The starting design was a 119-residue nanobody, modelled against a largely helical surface of an XRE family transcriptional regulator from Burkholderiales. All structures here were computed, and every verdict on binding is a prediction drawn from them, not a measurement.

Target sequence: MREKRRATTLTRARAFGQRASDVRVDWFRLLDQLKDEGYSLYDVSFFTEIPKSTLIGYKNGSQPPYHQGLCLVQFWAEATGNGIADVPTVNQFSFMA

Starting nanobody: QVQLVESGGGLVQAGGSLRLSCTASGRTSSINSMAWFRQAPGKEREFLATVFLGSGREYYMDSVKGRFTISRDKGKNTVYLQMDSLKPEDTAVYYCTANVGKGGKYKYWGQGTQVTVSS

Residues are numbered sequentially along each chain, not by an antibody scheme. In the binder's CDR2, Phe52 rested against target Phe47, Phe75, Glu78 and Ala79. Binder Thr50 and Tyr59 also met target Phe47, while the binder's own Phe47 and Met61, both in the framework, lay against target Phe46.

Polar contacts surrounded this patch. Asn32 in CDR1 hydrogen-bonded to the backbone of target Glu78 and Ala79, and Ser55 and Arg57 in CDR2 engaged the Glu78 side chain. From CDR3, Asn99 bonded to target Tyr39, Lys102 and Lys105 reached target Glu37 through their backbones, and Lys105 formed a salt bridge with target Asp43.

Each trial made substitutions in the baseline, meaning the best binder design up to that point.

## Trial 1: Positions 54, 101 and 106

As a variant of the starting design, Gly54Arg with Gly101Pro and Tyr106Arg was predicted to be a stronger binder, and it became the baseline. In CDR2, Arg54 hydrogen-bonded to the backbone of target Ala77 and Asn82, where glycine had made no lasting contact. In CDR3, Pro101 settled against target Thr80, which glycine had only grazed. Arg106 gave up the tyrosine's faint touch on target Phe47 and found no regular partner, and binder Asn99 lost its bond to target Tyr39. The new contacts at 54 and 101 are plausible contributors, but the trial did not separate the substitutions.

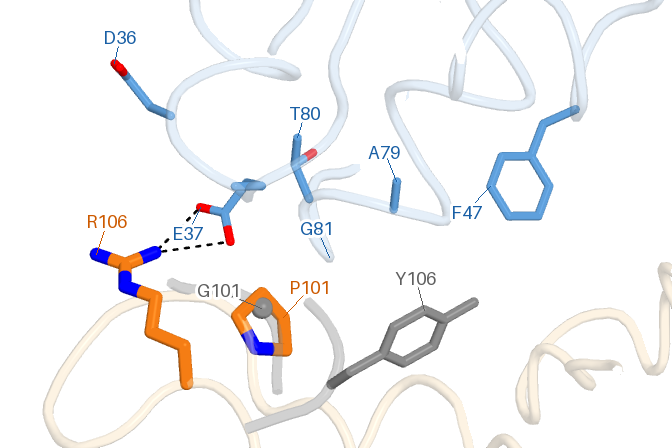
Gly101Pro and Tyr106Arg near target Asp36, Glu37, Phe47 and Thr80, with old side chains gray, new ones orange and target residues blue. The close-ups each come from a single predicted structure, whose polar contacts are dashed; the text counts only contacts that most of the models share.

## Trial 2: Positions 52, 57 and 102

In the modelling, Phe52Tyr, Arg57Glu and Lys102Arg together appeared to compromise binding severely. The variant could not be placed reliably, so its contacts are unknown. It added a hydroxyl at the hydrophobic patch and a negative charge near target Glu78, and replaced the lysine that bonded to target Asn82. Any of these could have mattered.

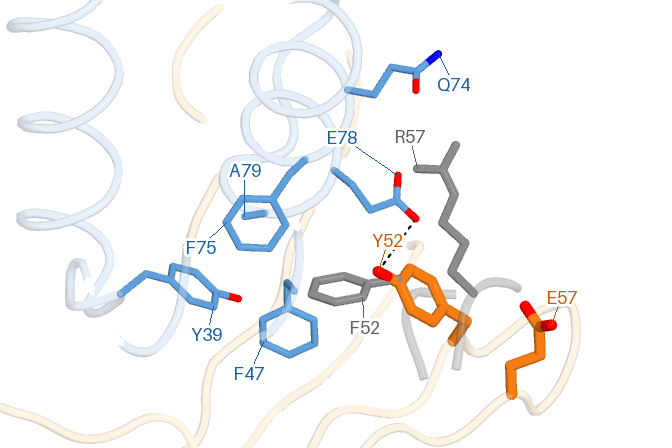
Phe52Tyr and Arg57Glu with target Phe47, Gln74, Phe75 and Glu78.

## Trial 3: Position 54

Arg54Tyr was, by prediction, probably a worse binder. Arginine's hydrogen bonds to the backbone of target Ala77 and Asn82 disappeared, and tyrosine merely brushed target Glu78. A long, flexible hydrogen-bond donor seems better able than a rigid ring to reach the carbonyls around this helix end.

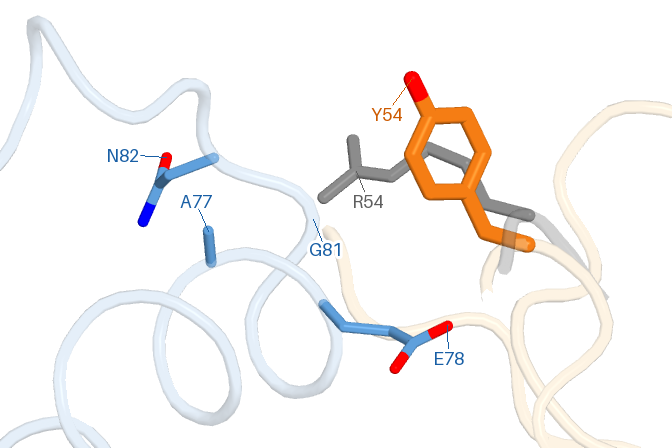
Arg54Tyr beside target Ala77, Glu78, Gly81 and Asn82.

## Trial 4: Position 103

Gly103Ser was predicted to bind more strongly than the baseline and was carried forward. Neither residue at this CDR3 position kept contact with the target, so direct contacts do not explain the gain. Nearby, binder Asn99 regained its bond to target Tyr39, and binder Arg106 came to lie against target Asp36 and bond to its backbone. Serine is less flexible than glycine and may have steadied a useful loop shape.

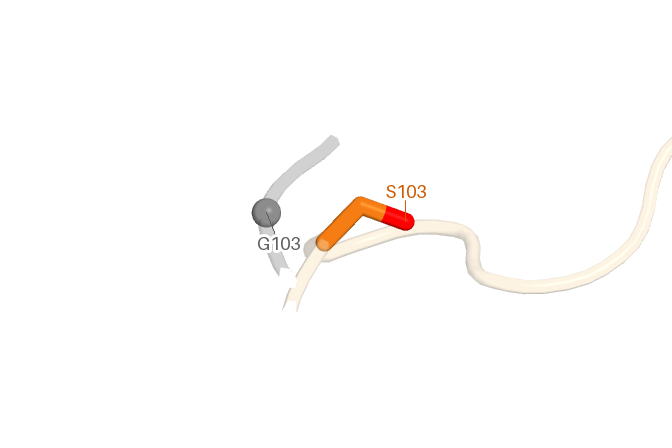
Gly103Ser, with no target residue close enough to be drawn.

## Trial 5: Position 59

Tyr59Trp appeared to weaken predicted binding. Both rings at this CDR2 position lay against target Phe46 and Phe47, so the contacts offer no clear reason. The bulkier indole may simply have fitted the same surface less well.

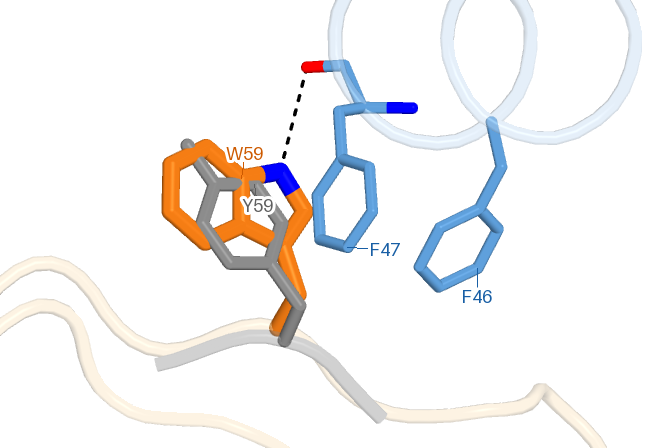
Tyr59Trp against target Phe46 and Phe47.

## Trial 6: Positions 32, 50 and 55

The prediction for Asn32Glu, Thr50Val and Ser55Gly was a probable loss of affinity. Glu32 lay against target Gly81, without asparagine's bonds to the backbone of target Glu78 and Ala79. Gly55 lost serine's bonds to Glu78, while Val50 kept the contact with target Phe47. The missing hydrogen bonds are a likely cause: a charged carboxylate cannot donate to backbone carbonyls as an amide can, and glycine has no hydroxyl to offer.

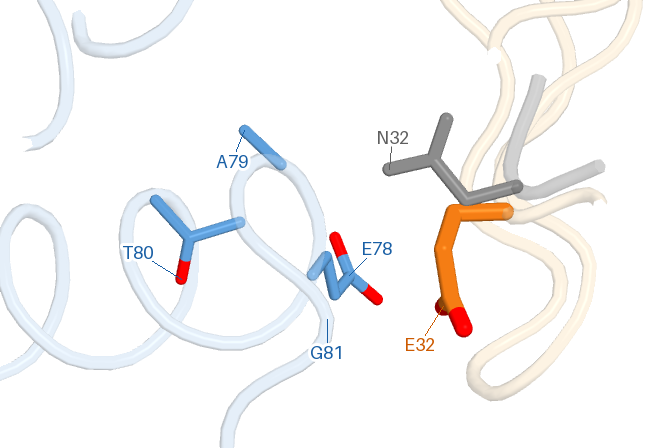
Asn32Glu near target Glu78, Ala79, Thr80 and Gly81.

## Trial 7: Positions 32 and 59

Relative to the baseline, Asn32Lys with Tyr59Met was predicted to be a far weaker binder. No dependable arrangement of the complex emerged. The pair removed both the amide that held the backbone of target Glu78 and Ala79 and the ring that covered target Phe46 and Phe47, perhaps loosening separate anchors at once.

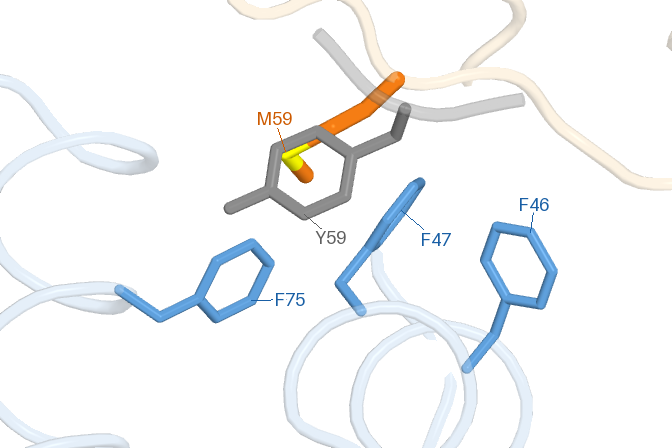
Tyr59Met with target Phe46, Phe47 and Phe75.

## Trial 8: Positions 55 and 99

Ser55Glu with Asn99Leu appeared to reduce computed binding sharply, leaving the nanobody's placement uncertain. Serine had bonded to target Glu78, and asparagine to target Tyr39. Glutamate might repel the former, and leucine's side chain cannot hydrogen-bond to the latter.

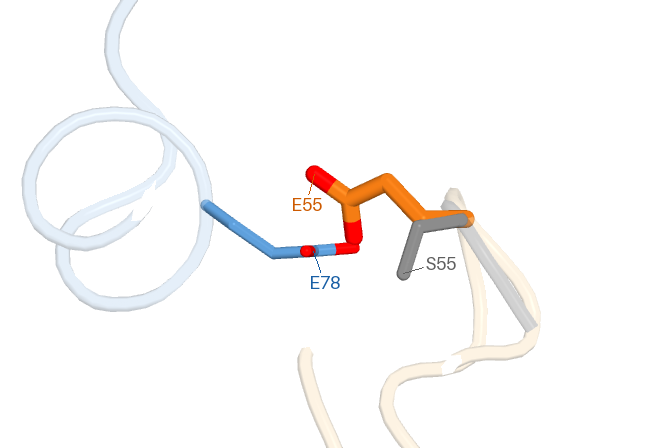
Ser55Glu beside target Glu78, with the variant laid onto the earlier design's pose.

## Trial 9: Positions 52 and 102

Phe52Pro with Lys102Glu was modelled as probably a much worse binder, and gave no trustworthy complex. Proline would be unlikely to fill the phenyl ring's place against target Phe47, Phe75, Glu78 and Ala79. The charge reversal at 102 also put an acid where lysine had met target Glu37 and Asn82.

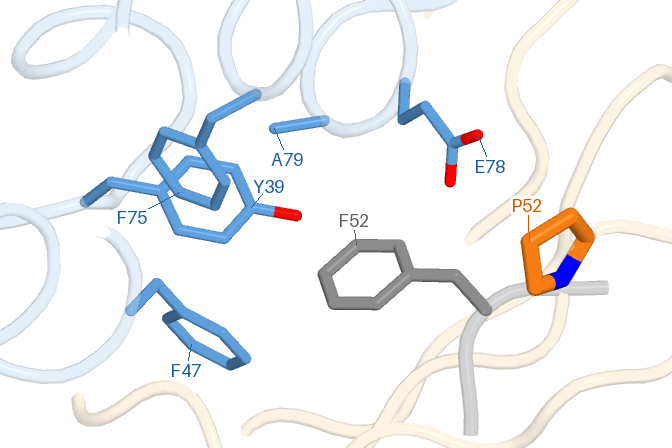
Phe52Pro among target Tyr39, Phe47, Phe75, Glu78 and Ala79.

## Trial 10: Position 52

Phe52Tyr alone made the baseline a far weaker predicted binder. Tyrosine gained a hydrogen bond to target Tyr39 and still met target Phe75, Glu78 and Ala79, but it lost target Phe47. Binder Ser55 also lost its backbone bond to Glu78. Accommodating the hydroxyl may have disturbed a close hydrophobic fit, and a new hydrogen bond need not repay such a cost.

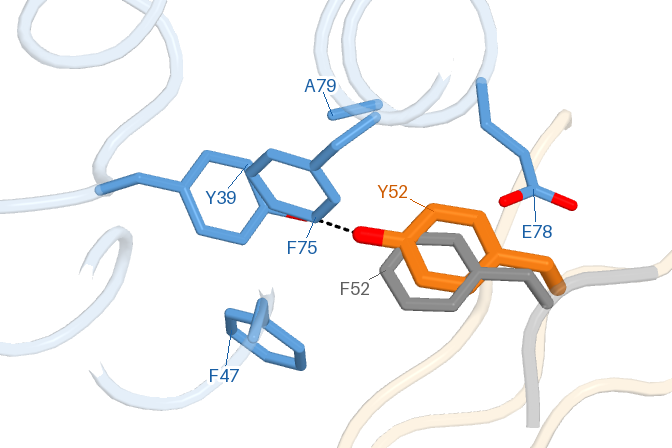
Phe52Tyr among target Tyr39, Phe47, Phe75, Glu78 and Ala79.

## Trial 11: Positions 33 and 99

In the models, Ser33Gly with Asn99Leu appeared to impair binding greatly. Gly33 in CDR1 lost serine's light touch on target Tyr39, and Leu99 only skimmed that residue where asparagine had bonded to it. The nanobody shifted, breaking the bonds from binder Asn32 to target Ala79 and from binder Arg54 to target Ala77 and Asn82. Changes around Tyr39 thus seem able to unsettle other parts of the interface.

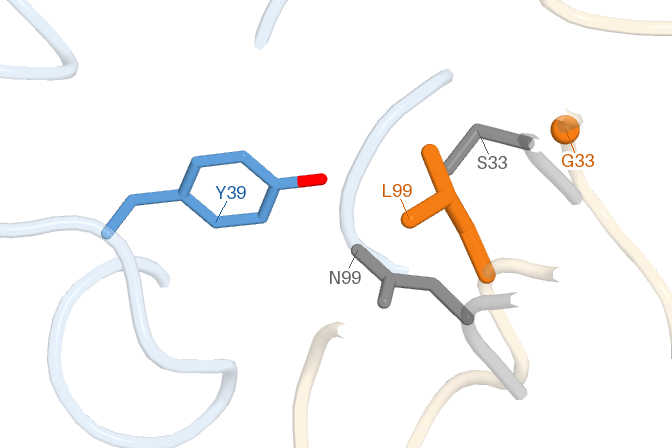
Asn99Leu and Ser33Gly near target Tyr39.

## Trial 12: Position 52

Phe52Leu was expected to be a much worse binder, and its position on the target could not be established. Leucine is hydrophobic, but smaller than phenylalanine and not flat. This suggests that the site formed by target Phe47, Phe75, Glu78 and Ala79 selects for shape as well as hydrophobicity.

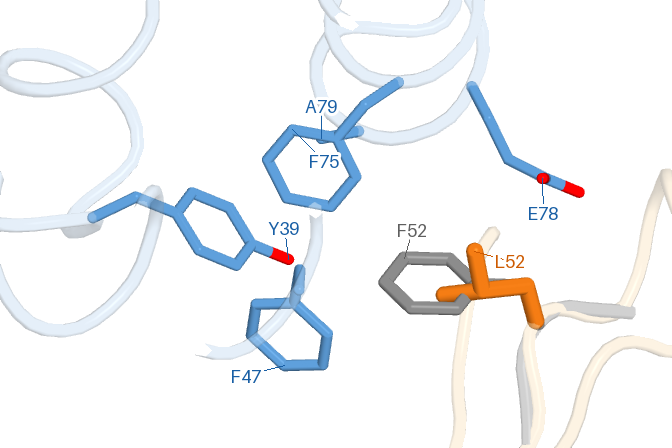
Phe52Leu near target Tyr39, Phe47 and Phe75, with the variant laid onto the earlier design's pose.

## Trial 13: Positions 52 and 55

As a variant of the baseline, Phe52Leu with Ser55Arg was predicted to bind far more weakly. The nanobody moved, and Leu52 met target Tyr39 in place of target Phe47. Arg55 traded serine's bonds to target Glu78 for bonds to the backbone of target Gly81 and Asn82. Binder Asn32 and Arg54 turned to target Glu37, releasing the backbone of Ala77 to Ala79. These new polar contacts apparently could not replace the original fit.

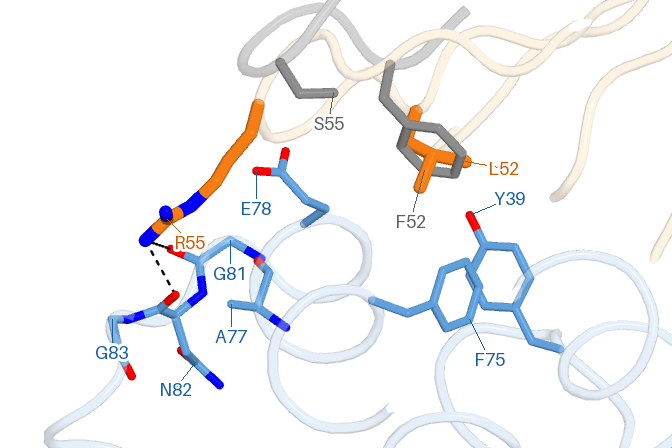
Phe52Leu and Ser55Arg with target Tyr39, Phe75, Glu78, Gly81 and Asn82.

## Trial 14: Position 101

Pro101Ala appeared to cut predicted binding steeply. Alanine still rested on target Thr80, but hydrogen bonds were lost elsewhere, including those from binder Asn99 to target Tyr39 and from binder Arg106 to target Asp36. Proline restricts the backbone, so its value may have lain in holding CDR3 in shape.

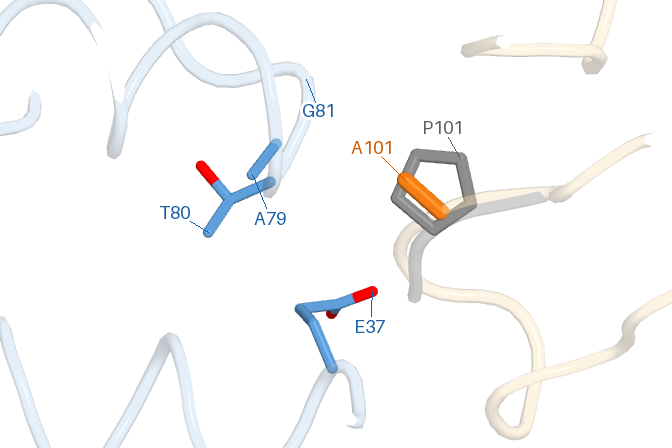
Pro101Ala near target Glu37, Ala79, Thr80 and Gly81.

## Trial 15: Positions 33 and 59

Ser33Ala with Tyr59Asn was probably a worse binder, according to the computation. Ala33 lost the faint contact with target Tyr39. Asn59 still touched target Phe46 and Phe47, though a small amide presumably covers those rings less well than tyrosine. Binder Phe52 also drew away from target Ala79.

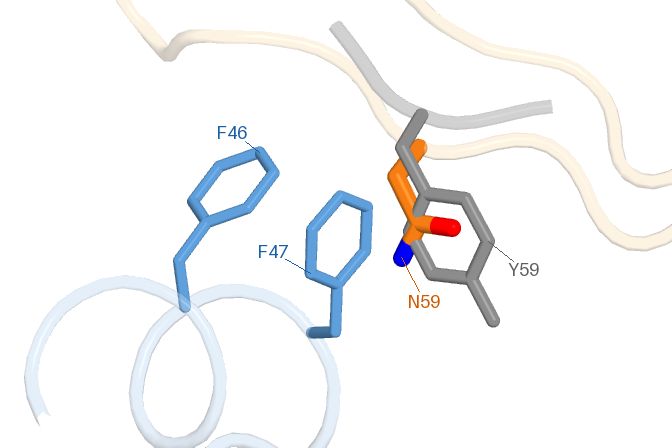
Tyr59Asn against target Phe46 and Phe47.

## Trial 16: Positions 55, 99 and 106

Ser55Asp, Asn99Asp and Arg106Thr gave a far weaker predicted binder than the baseline, with no reliable bound structure. Arg106 had bonded to the backbone of target Asp36 and formed a salt bridge with target Glu37. Removing its charge, while adding acids where the binder had met target Glu78 and Tyr39, plausibly set up repulsion with this acidic surface.

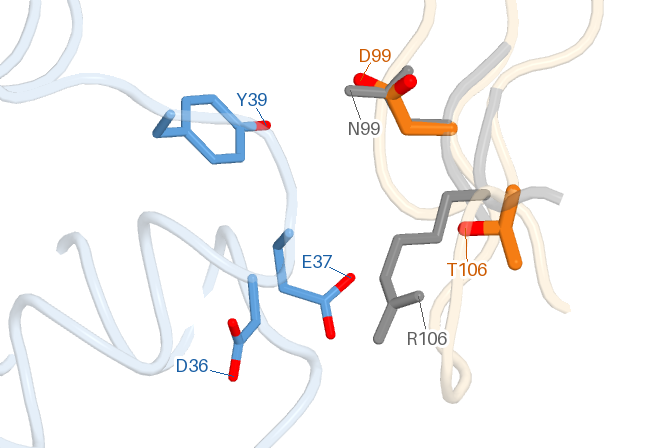
Arg106Thr and Asn99Asp near target Asp36, Glu37 and Tyr39, with the variant laid onto the earlier design's pose.

## Trial 17: Positions 99 and 107

Asn99His with Lys107Tyr appeared to boost modelled binding, and both entered the baseline. His99 exchanged asparagine's bond to target Tyr39 for a hydrogen bond and close contact with target Glu37. Tyr107, also in CDR3, lay against Glu37 and bonded to its backbone, where lysine had had no stable partner. Polar rings can both cover a residue and bond to it, which may explain the gain, though neither substitution was tested alone.

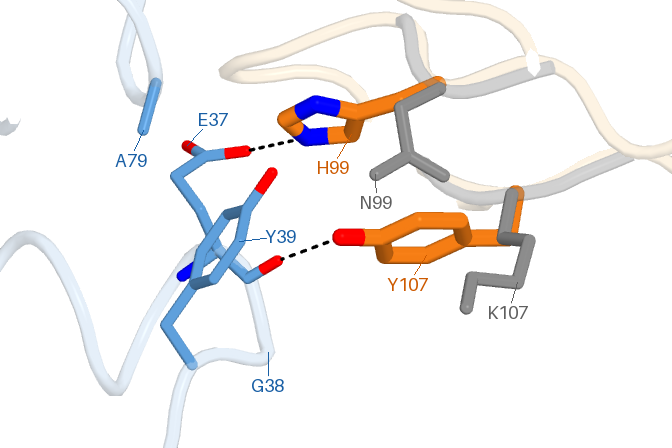
Asn99His and Lys107Tyr with target Glu37, Gly38, Tyr39 and Ala79.

## Trial 18: Position 102

Lys102Asn was computed to be a probable step down in affinity. The binder backbone still bonded to target Glu37, but the bond to target Asn82 was gone. Asparagine was presumably too short to reach it, and it also lacks lysine's charge.

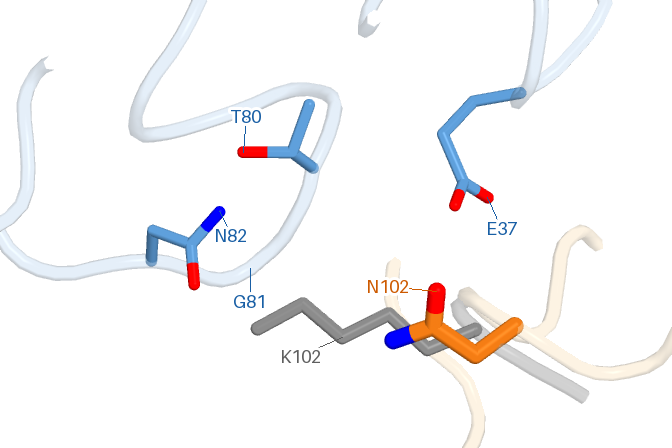
Lys102Asn near target Glu37, Thr80, Gly81 and Asn82.

## Trial 19: Positions 55 and 102

Ser55Gly with Lys102Arg was predicted to bind about as well as the baseline, and was not carried forward. Gly55 lost the hydrogen bond to target Glu78, although binder Tyr59 gained one. Arg102 kept lysine's bonds to target Glu37 and Asn82 and also reached the backbone of target Thr80. Gains and losses may have cancelled, or both substitutions may have been nearly neutral.

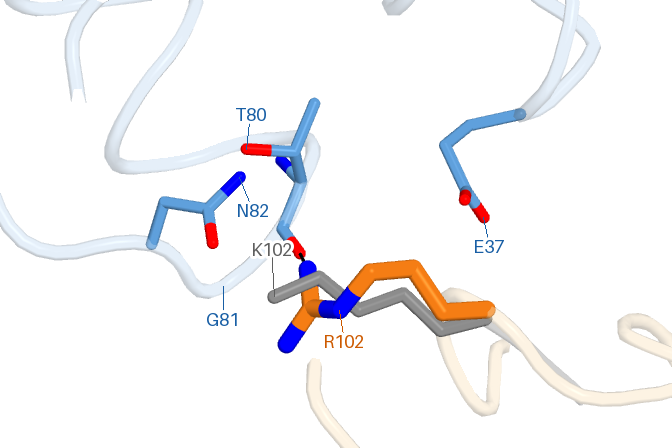
Lys102Arg near target Glu37, Thr80, Gly81 and Asn82.

## The resulting design

The best design came from trial 17 and carried Gly54Arg, Asn99His, Gly101Pro, Gly103Ser, Tyr106Arg and Lys107Tyr. It was predicted to bind far better than the starting nanobody, and its interface was modelled with confidence.

Final sequence: QVQLVESGGGLVQAGGSLRLSCTASGRTSSINSMAWFRQAPGKEREFLATVFLRSGREYYMDSVKGRFTISRDKGKNTVYLQMDSLKPEDTAVYYCTAHVPKSGKRYYWGQGTQVTVSS

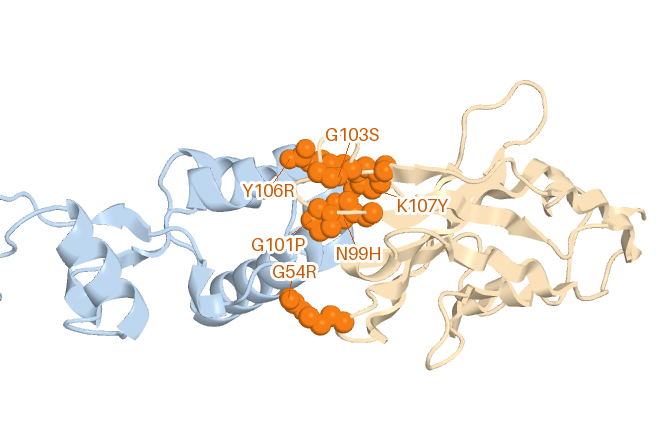
The whole final complex, with the target pale blue, the binder pale orange and side chains that differ from the start as orange spheres.

## What this target wants from a binder

The predictions favored a closely fitted hydrophobic patch over target Phe46, Phe47 and Phe75. Binder position 52 called for phenylalanine, with even tyrosine or leucine costing heavily. Tyrosine was preferred at 59, alongside binder Phe47, Thr50 and Met61.

Around that patch, they favored hydrogen-bond donors facing target Ala77 to Asn82: an amide at binder position 32, arginine at 54 and a long basic side chain at 102. Binder Ser55 bonded to target Glu78 but seemed dispensable, at least alongside Arg102. In CDR3, the preferred design gathered His99, Arg106 and Tyr107 around target Glu37, with Pro101 and Ser103 probably shaping the loop.

The predictions argued against replacing binder Phe52 or Pro101, shortening the side chain at 102, or adding acids opposite this already acidic surface. Every variant with a new aspartate or glutamate, or with leucine at 99, was predicted to bind worse, although each also carried other substitutions.